The target was an acyl carrier protein from Eubacteriales: MEVWNIITQKIEDIKDVTVPITRESHLYTDLGFDSLAFVSLLFRLEEDFQISFGITEIEQCLQAGRLSELMESKIRERERVRRRP

The starting binder was a nanobody, numbered here sequentially along its chain: QVQLQESGGGLVQPGGSLRLSCAASGSPIILYFMGWYRQPPGKQREWVATIFPTGLLLYADSVKGRFAISRDNAKNTVYLQMNDLKPEDTAVYYCNAVRGRDVSWGQGTQVTVSS

None of these binders was made or assayed, so every structure and every effect on binding is a computed prediction.

## Mutant 1: T54S

Let's begin in the binder's CDR2, where T54 lay against the target's I55 and E59 and hydrogen-bonded to E59. T54S kept the hydroxyl and removed a methyl group.

This mutant came out far behind the starting design, our baseline, in the prediction. It could not be placed reliably on the target, so we had no new contacts to inspect. Evidently a hydroxyl alone could not stand in for threonine.

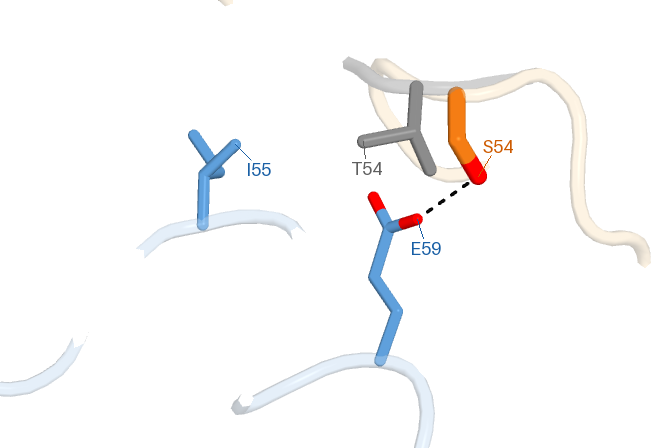
T54S beside the target's I55 and E59, with the old side chain in gray, the new one in orange and target residues in blue. The close-ups each come from a single predicted structure, whose polar contacts are dashed; the text follows the consensus of the predictions, so the two can differ.

## Mutant 2: V98S

In CDR3, the binder's V98 rested on the target's S35 and V39. V98S made that side chain smaller and polar.

Predicted affinity decreased sharply, and again no trustworthy binding arrangement emerged. Serine probably could not replace the hydrophobic contact between the two valines. We kept the baseline.

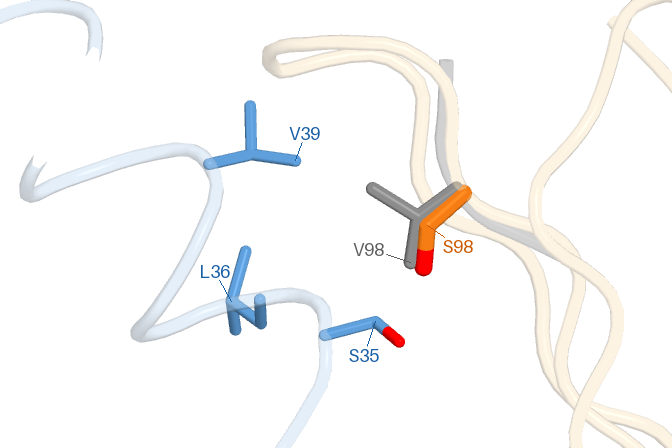
V98S overlaid on the earlier design's pose, with the target's S35, L36 and V39.

## Mutant 3: I29V

I29V shortened a CDR1 residue of the binder that had no consistent contact with the target.

The mutation was predicted to be tolerated, with no real gain, and the baseline stood. Valine stayed off the interface too, which likely explains the indifference, although the binder's F33 picked up a contact with the target's I55.

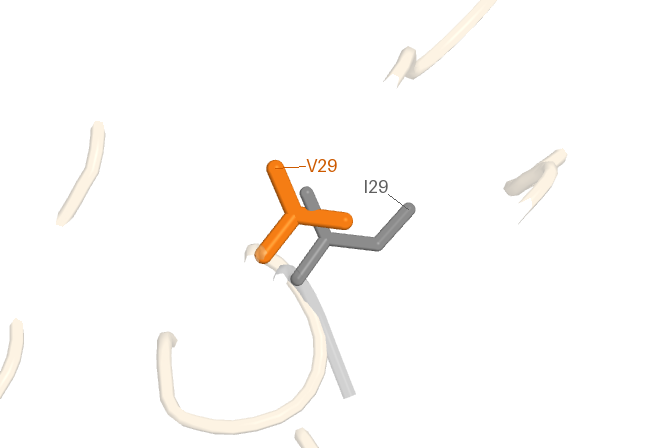
I29V, with no target residue near enough to be drawn.

## Mutant 4: T54G

Now back to the binder's T54. T54G removed the whole side chain, which had touched the target's I55 and E59.

In silico, this mutant outperformed the starting design, and it became the baseline. Glycine hydrogen-bonded to the target's E59 through its backbone. Elsewhere, the binder's Y37 gained a hydrogen bond to the target's D34, while binder residues L58 and V98 reached the target's H26 and L36, respectively. Perhaps losing the side chain let the loop settle against the glutamate and seated the binder better.

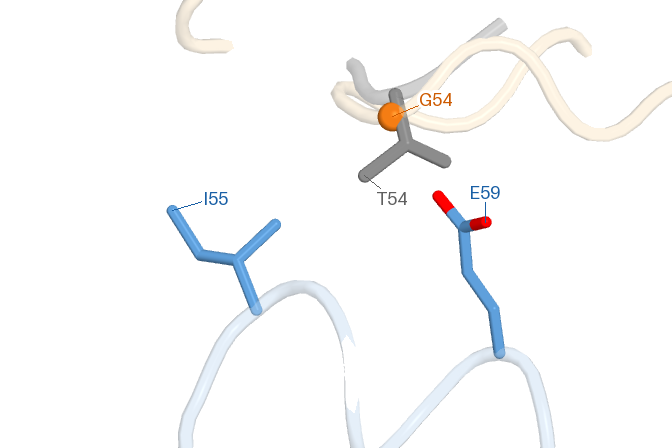
T54G with the target's I55 and E59.

## Mutant 5: G54E

The binder's new G54 held the target's E59 by that backbone hydrogen bond. G54E introduced an acidic side chain there.

The prediction put it far behind the baseline, with no dependable model of the complex. Repulsion between neighbouring carboxylates is a plausible cause, as is crowding. Glycine stayed.

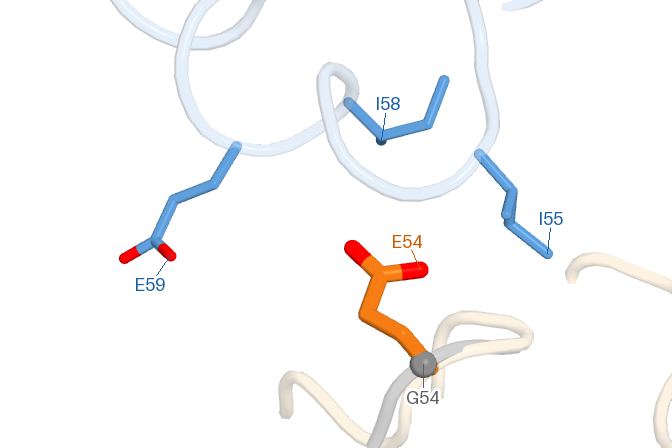
G54E with the target's I55, I58 and E59.

## Mutant 6: G100I

In CDR3, the binder's G100 only grazed the target's V39 and F43. G100I gave it a branched hydrocarbon side chain.

Predicted affinity increased, and we carried this mutation forward. Isoleucine lay against both of those target residues, and the binder's V98 gained contact with the target's S35. The likely benefit was covering a hydrophobic stretch of helix that glycine had left exposed.

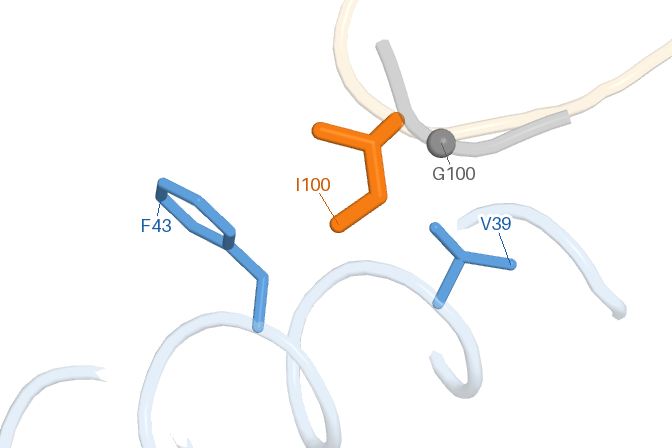
G100I with the target's V39 and F43.

## Mutant 7: R99W

Next door, the binder's R99 made only glancing contact with the target's V39. R99W exchanged its charge for a large aromatic ring.

By the score, this mutant was inferior, so the baseline remained. Tryptophan also just brushed V39, while the binder's V98 lost the target's L36 and its I100 lost the target's V39. In this setting, the ring apparently found nowhere to settle and disturbed its neighbours.

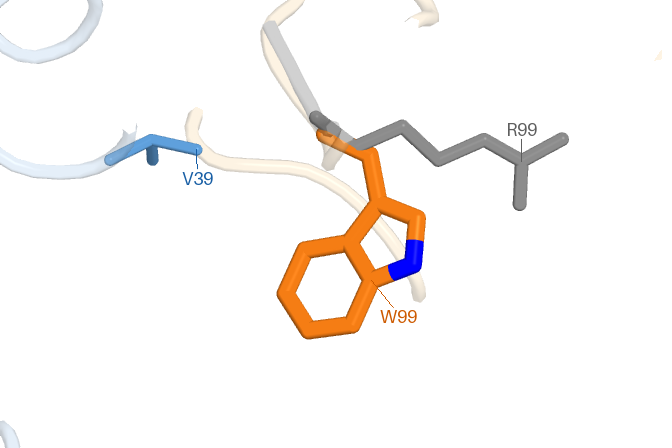
R99W with the target's V39.

## Mutant 8: G55H

G55H placed an imidazole ring in CDR2, where the binder's G55 scarcely met the target's E59.

The two designs came out level in the prediction, and we kept glycine. Histidine was just as peripheral. The binder's F33 gained the target's I55, and its I100 gained the target's L42 and E46, but CDR2 gave up contacts with the target's F38, E59 and L62. Those shifts may have cancelled out.

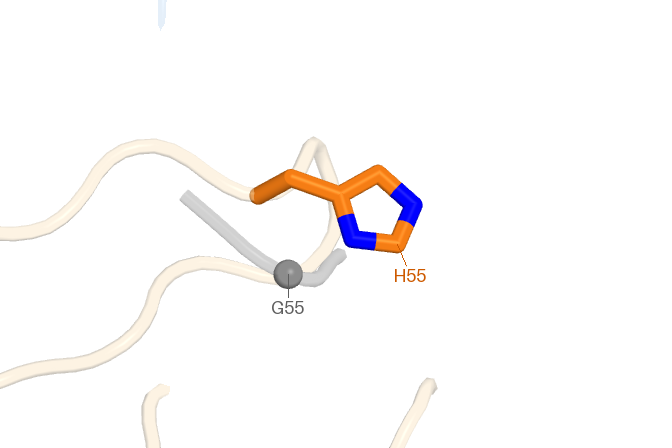
G55H, with no target residue within drawing range.

## Mutant 9: I100R

The binder's I100 covered the target's V39 and F43. I100R substituted a long, positively charged side chain.

Predicted affinity hardly moved, and isoleucine stayed. Arginine kept the contact with F43 but not V39, and the binder's R101 formed a salt bridge with the target's E47. Arginine's hydrocarbon stem probably did part of isoleucine's job, with the neighbouring salt bridge perhaps making up the difference.

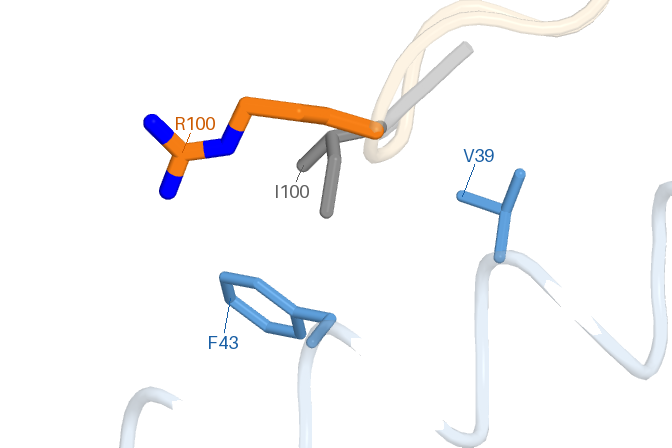
I100R with the target's V39 and F43.

## Mutant 10: F52W

The binder's F52, in CDR2, sat among the target's Y28, F38, E59 and L62. F52W enlarged its ring system.

This was predicted to be severely damaging, and it was not retained. Yet tryptophan kept all those partners, reached the target's I58 and hydrogen-bonded to Y28. The only loss was between the binder's V98 and the target's S35. The contacts don't explain so large a drop, though the bigger ring may have strained the fit.

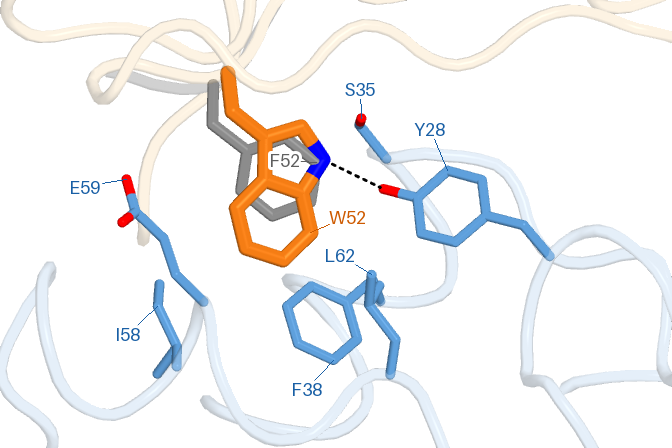
F52W with the target's Y28, S35, F38, I58, E59 and L62.

## Mutant 11: R101L

In CDR3, the binder's R101 leaned on the target's F43. R101L made it shorter and uncharged.

The mutant performed on a par with the baseline in silico, so arginine remained. Leucine made no lasting contact with the target, which suggests that the contact with F43 from this position had contributed little.

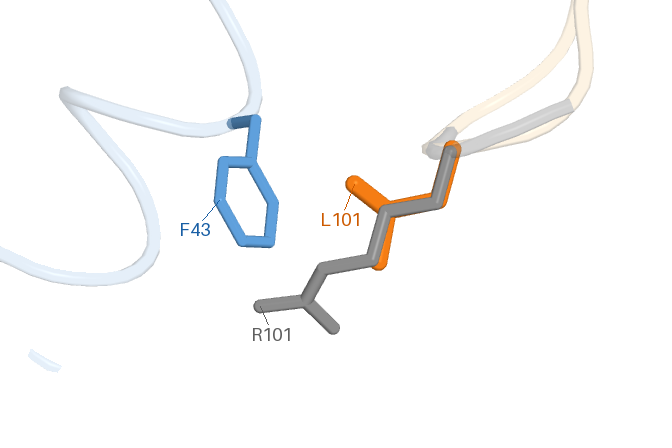
R101L with the target's F43.

## Mutant 12: T50E

The binder's T50, in CDR2, lay at the fringe of the target's Y28 and S35. T50E lengthened it and added a negative charge.

It underperformed in silico and was dropped. Glutamate did hydrogen-bond to S35, and the binder's W105 gained the target's L36. Possibly the cost of partly burying a charge outweighed those additions.

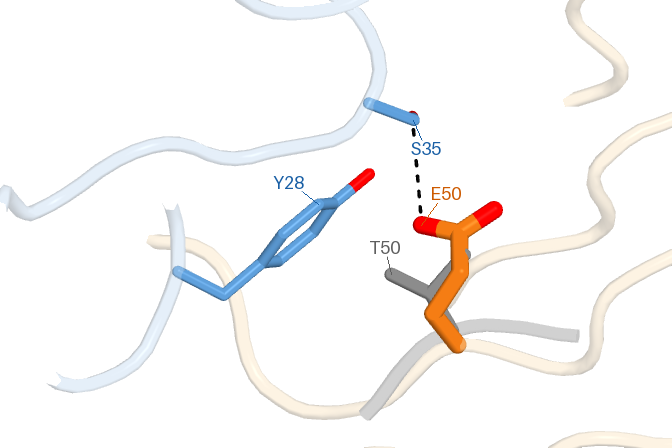
T50E with the target's Y28 and S35.

## Mutant 13: F33L

In CDR1, the binder's F33 contacted the target's S35, F38, V39 and I58. F33L replaced the ring with a smaller aliphatic group.

The mutant was superior by the score and took over as the baseline. Leucine touched the target's S35 and I55. Around it, the binder's T50 hydrogen-bonded to the target's S35, and binder residues Y37 and I100 gained the target's L36 and L42, respectively. Meanwhile, the binder's L58 lost the target's L62, and its V98 lost the target's S35 and L36. With such mixed changes, a better overall fit around the smaller residue is only a tentative explanation.

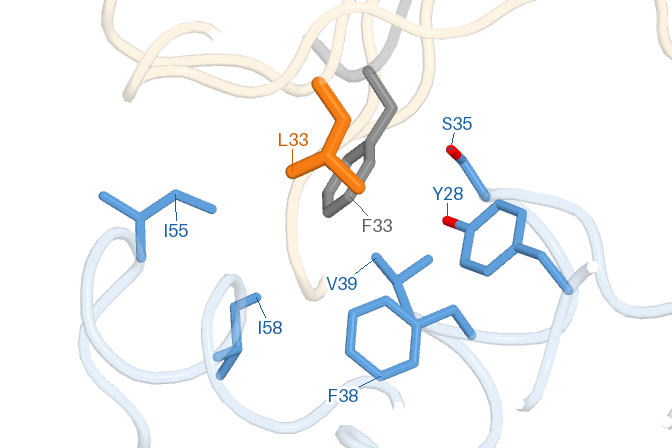
F33L with the target's Y28, S35, F38, V39, I55 and I58.

## Mutant 14: R99W

Here we meet R99W again, now with leucine at binder position 33. The binder's R99 still did little more than skim the target's V39.

This time the mutation was predicted to be advantageous, and it joined the baseline. Tryptophan nestled among the target's V39, L42, F53, G54, I55 and I58. Binder residues L33, F52 and V98 gained the target's F38, I58 and S35, respectively. The binder's I100 lost the target's F53, and its R101 lost a salt bridge to the target's E46.

Notice that only F33L separated the two backgrounds. The binder's phenylalanine had occupied the target's V39 and I58, so shrinking it probably made room for tryptophan on this hydrophobic patch.

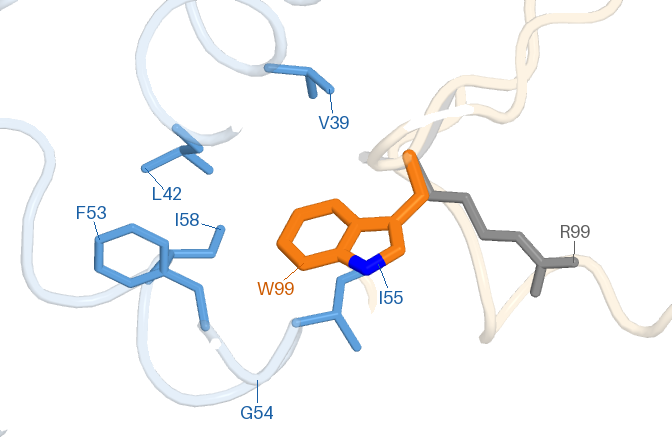
R99W with the target's V39, L42, F53, G54, I55 and I58.

## Mutant 15: I100G

By now the binder's I100 spanned the target's V39, L42, F43 and E46. I100G restored the original glycine.

Predicted affinity decreased, so we kept isoleucine. Glycine retained only a faint contact with V39. The binder's L33 also lost the target's F38, and its W99 lost the target's F53. Even with tryptophan next door, this position seemed to need a substantial side chain.

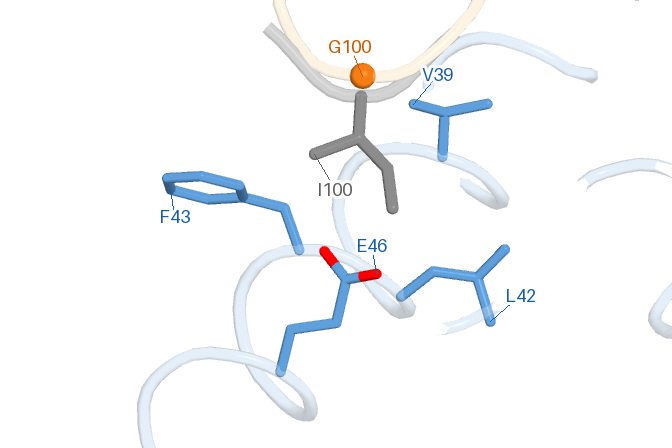
I100G with the target's V39, L42, F43 and E46.

## Mutant 16: G54A

G54A added a methyl group to the binder's G54, whose backbone hydrogen-bonded to the target's E59.

The prediction was essentially a tie, leaving glycine in place. Alanine preserved the bond, although the binder's L33 lost the target's F38. A methyl group apparently fitted here. Since serine had done so poorly in the starting background, however, small size alone does not explain this position's preferences.

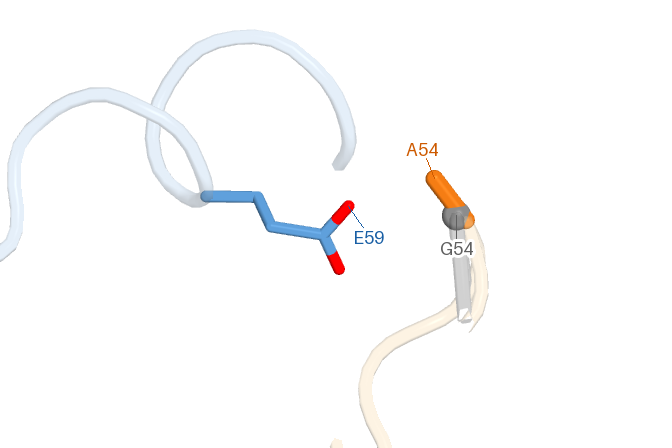
G54A with the target's E59.

## Mutant 17: L56I

The binder's L56, in CDR2, rested against the target's E59 and hydrogen-bonded to it through the backbone. L56I moved the side chain's branch point.

This was predicted to be neutral, and the baseline was unchanged. Isoleucine lost the hydrogen bond but touched both E59 and L62 on the target. The binder's I100 gained the target's F53, while its L33 lost the target's F38. It looked like an even trade.

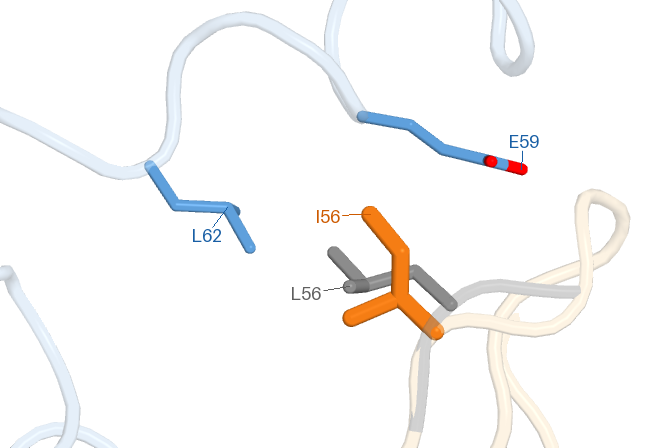
L56I with the target's E59 and L62.

## Mutant 18: I30L

I30L swapped one isomer for another in CDR1, where the binder's I30 hardly reached the target's I55.

By the score, there was little to choose between them, and isoleucine remained. Leucine's contact with I55 was equally marginal, so the side chain's exact shape probably mattered little.

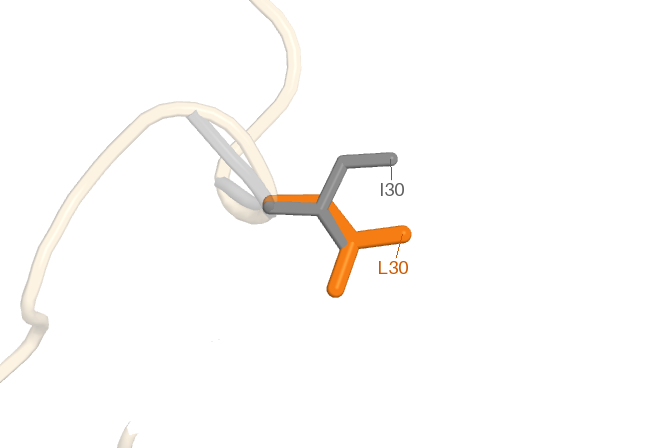
I30L, with no target residue close enough to appear.

## Mutant 19: W99Y

The binder's W99 lay among the target's V39, L42, F53, G54, I55 and I58. W99Y offered a smaller ring tipped with a hydroxyl.

The mutant underperformed by a wide margin in silico, and tryptophan stayed. Tyrosine hydrogen-bonded to the target's backbone at F53 and I55, but packed only against I55. The binder's L33 lost the target's F38 and I55, and its F52 lost the target's I58. The new hydrogen bonds apparently could not repay the lost hydrophobic burial.

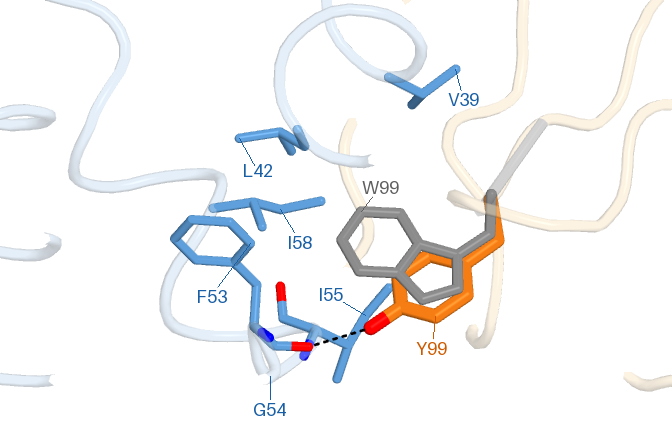
W99Y with the target's V39, L42, F53, G54, I55 and I58.

## What this target wants from a binder

The best design was mutant 14, which combined T54G, G100I, F33L and R99W: QVQLQESGGGLVQPGGSLRLSCAASGSPIILYLMGWYRQPPGKQREWVATIFPGGLLLYADSVKGRFAISRDNAKNTVYLQMNDLKPEDTAVYYCNAVWIRDVSWGQGTQVTVSS

It came out far ahead of the starting nanobody in the prediction, with a confidently modelled interface.

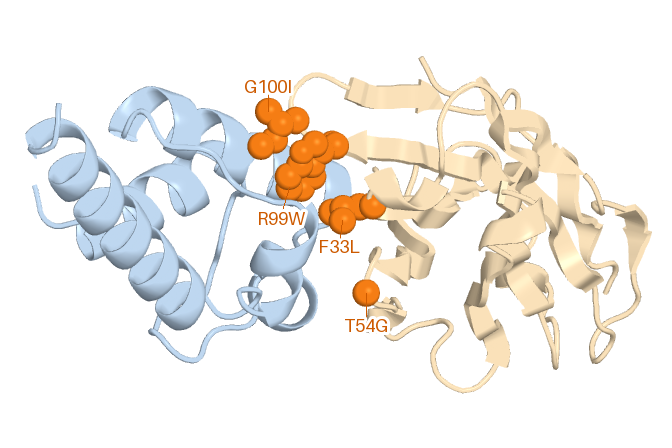
The final complex, with the target in pale blue, the binder in pale orange and side chains that differ from the start as orange spheres.

So what should you take away? The predictions favored hydrophobic coverage of the target's V39, L42, F43, I55 and I58. On the binder, that meant tryptophan at 99, provided position 33 held leucine rather than phenylalanine. It also meant valine at 98 and a sizeable side chain at 100, where isoleucine and arginine were comparable when tried.

In CDR2, the predictions favored phenylalanine at 52, against the target's Y28, I58, E59 and L62, and glycine or alanine at 54, with the backbone bonding to the target's E59. The binder's T50 hydrogen-bonded to the target's S35. Framework residues Y37, W47 and W105 added contacts across the target's Y28 and D34 to L36, but were never varied. Binder positions 29, 30, 55, 56 and 101 tolerated the substitutions tried.

The predictions argued against glutamate at binder positions 50 and 54, serine at 54 and 98, tryptophan at 52, tyrosine at 99 and glycine at 100. Several of those made new hydrogen bonds and still fell behind. What the predictions seemed to favor most was hydrophobic side chains that fitted the target and left room for one another.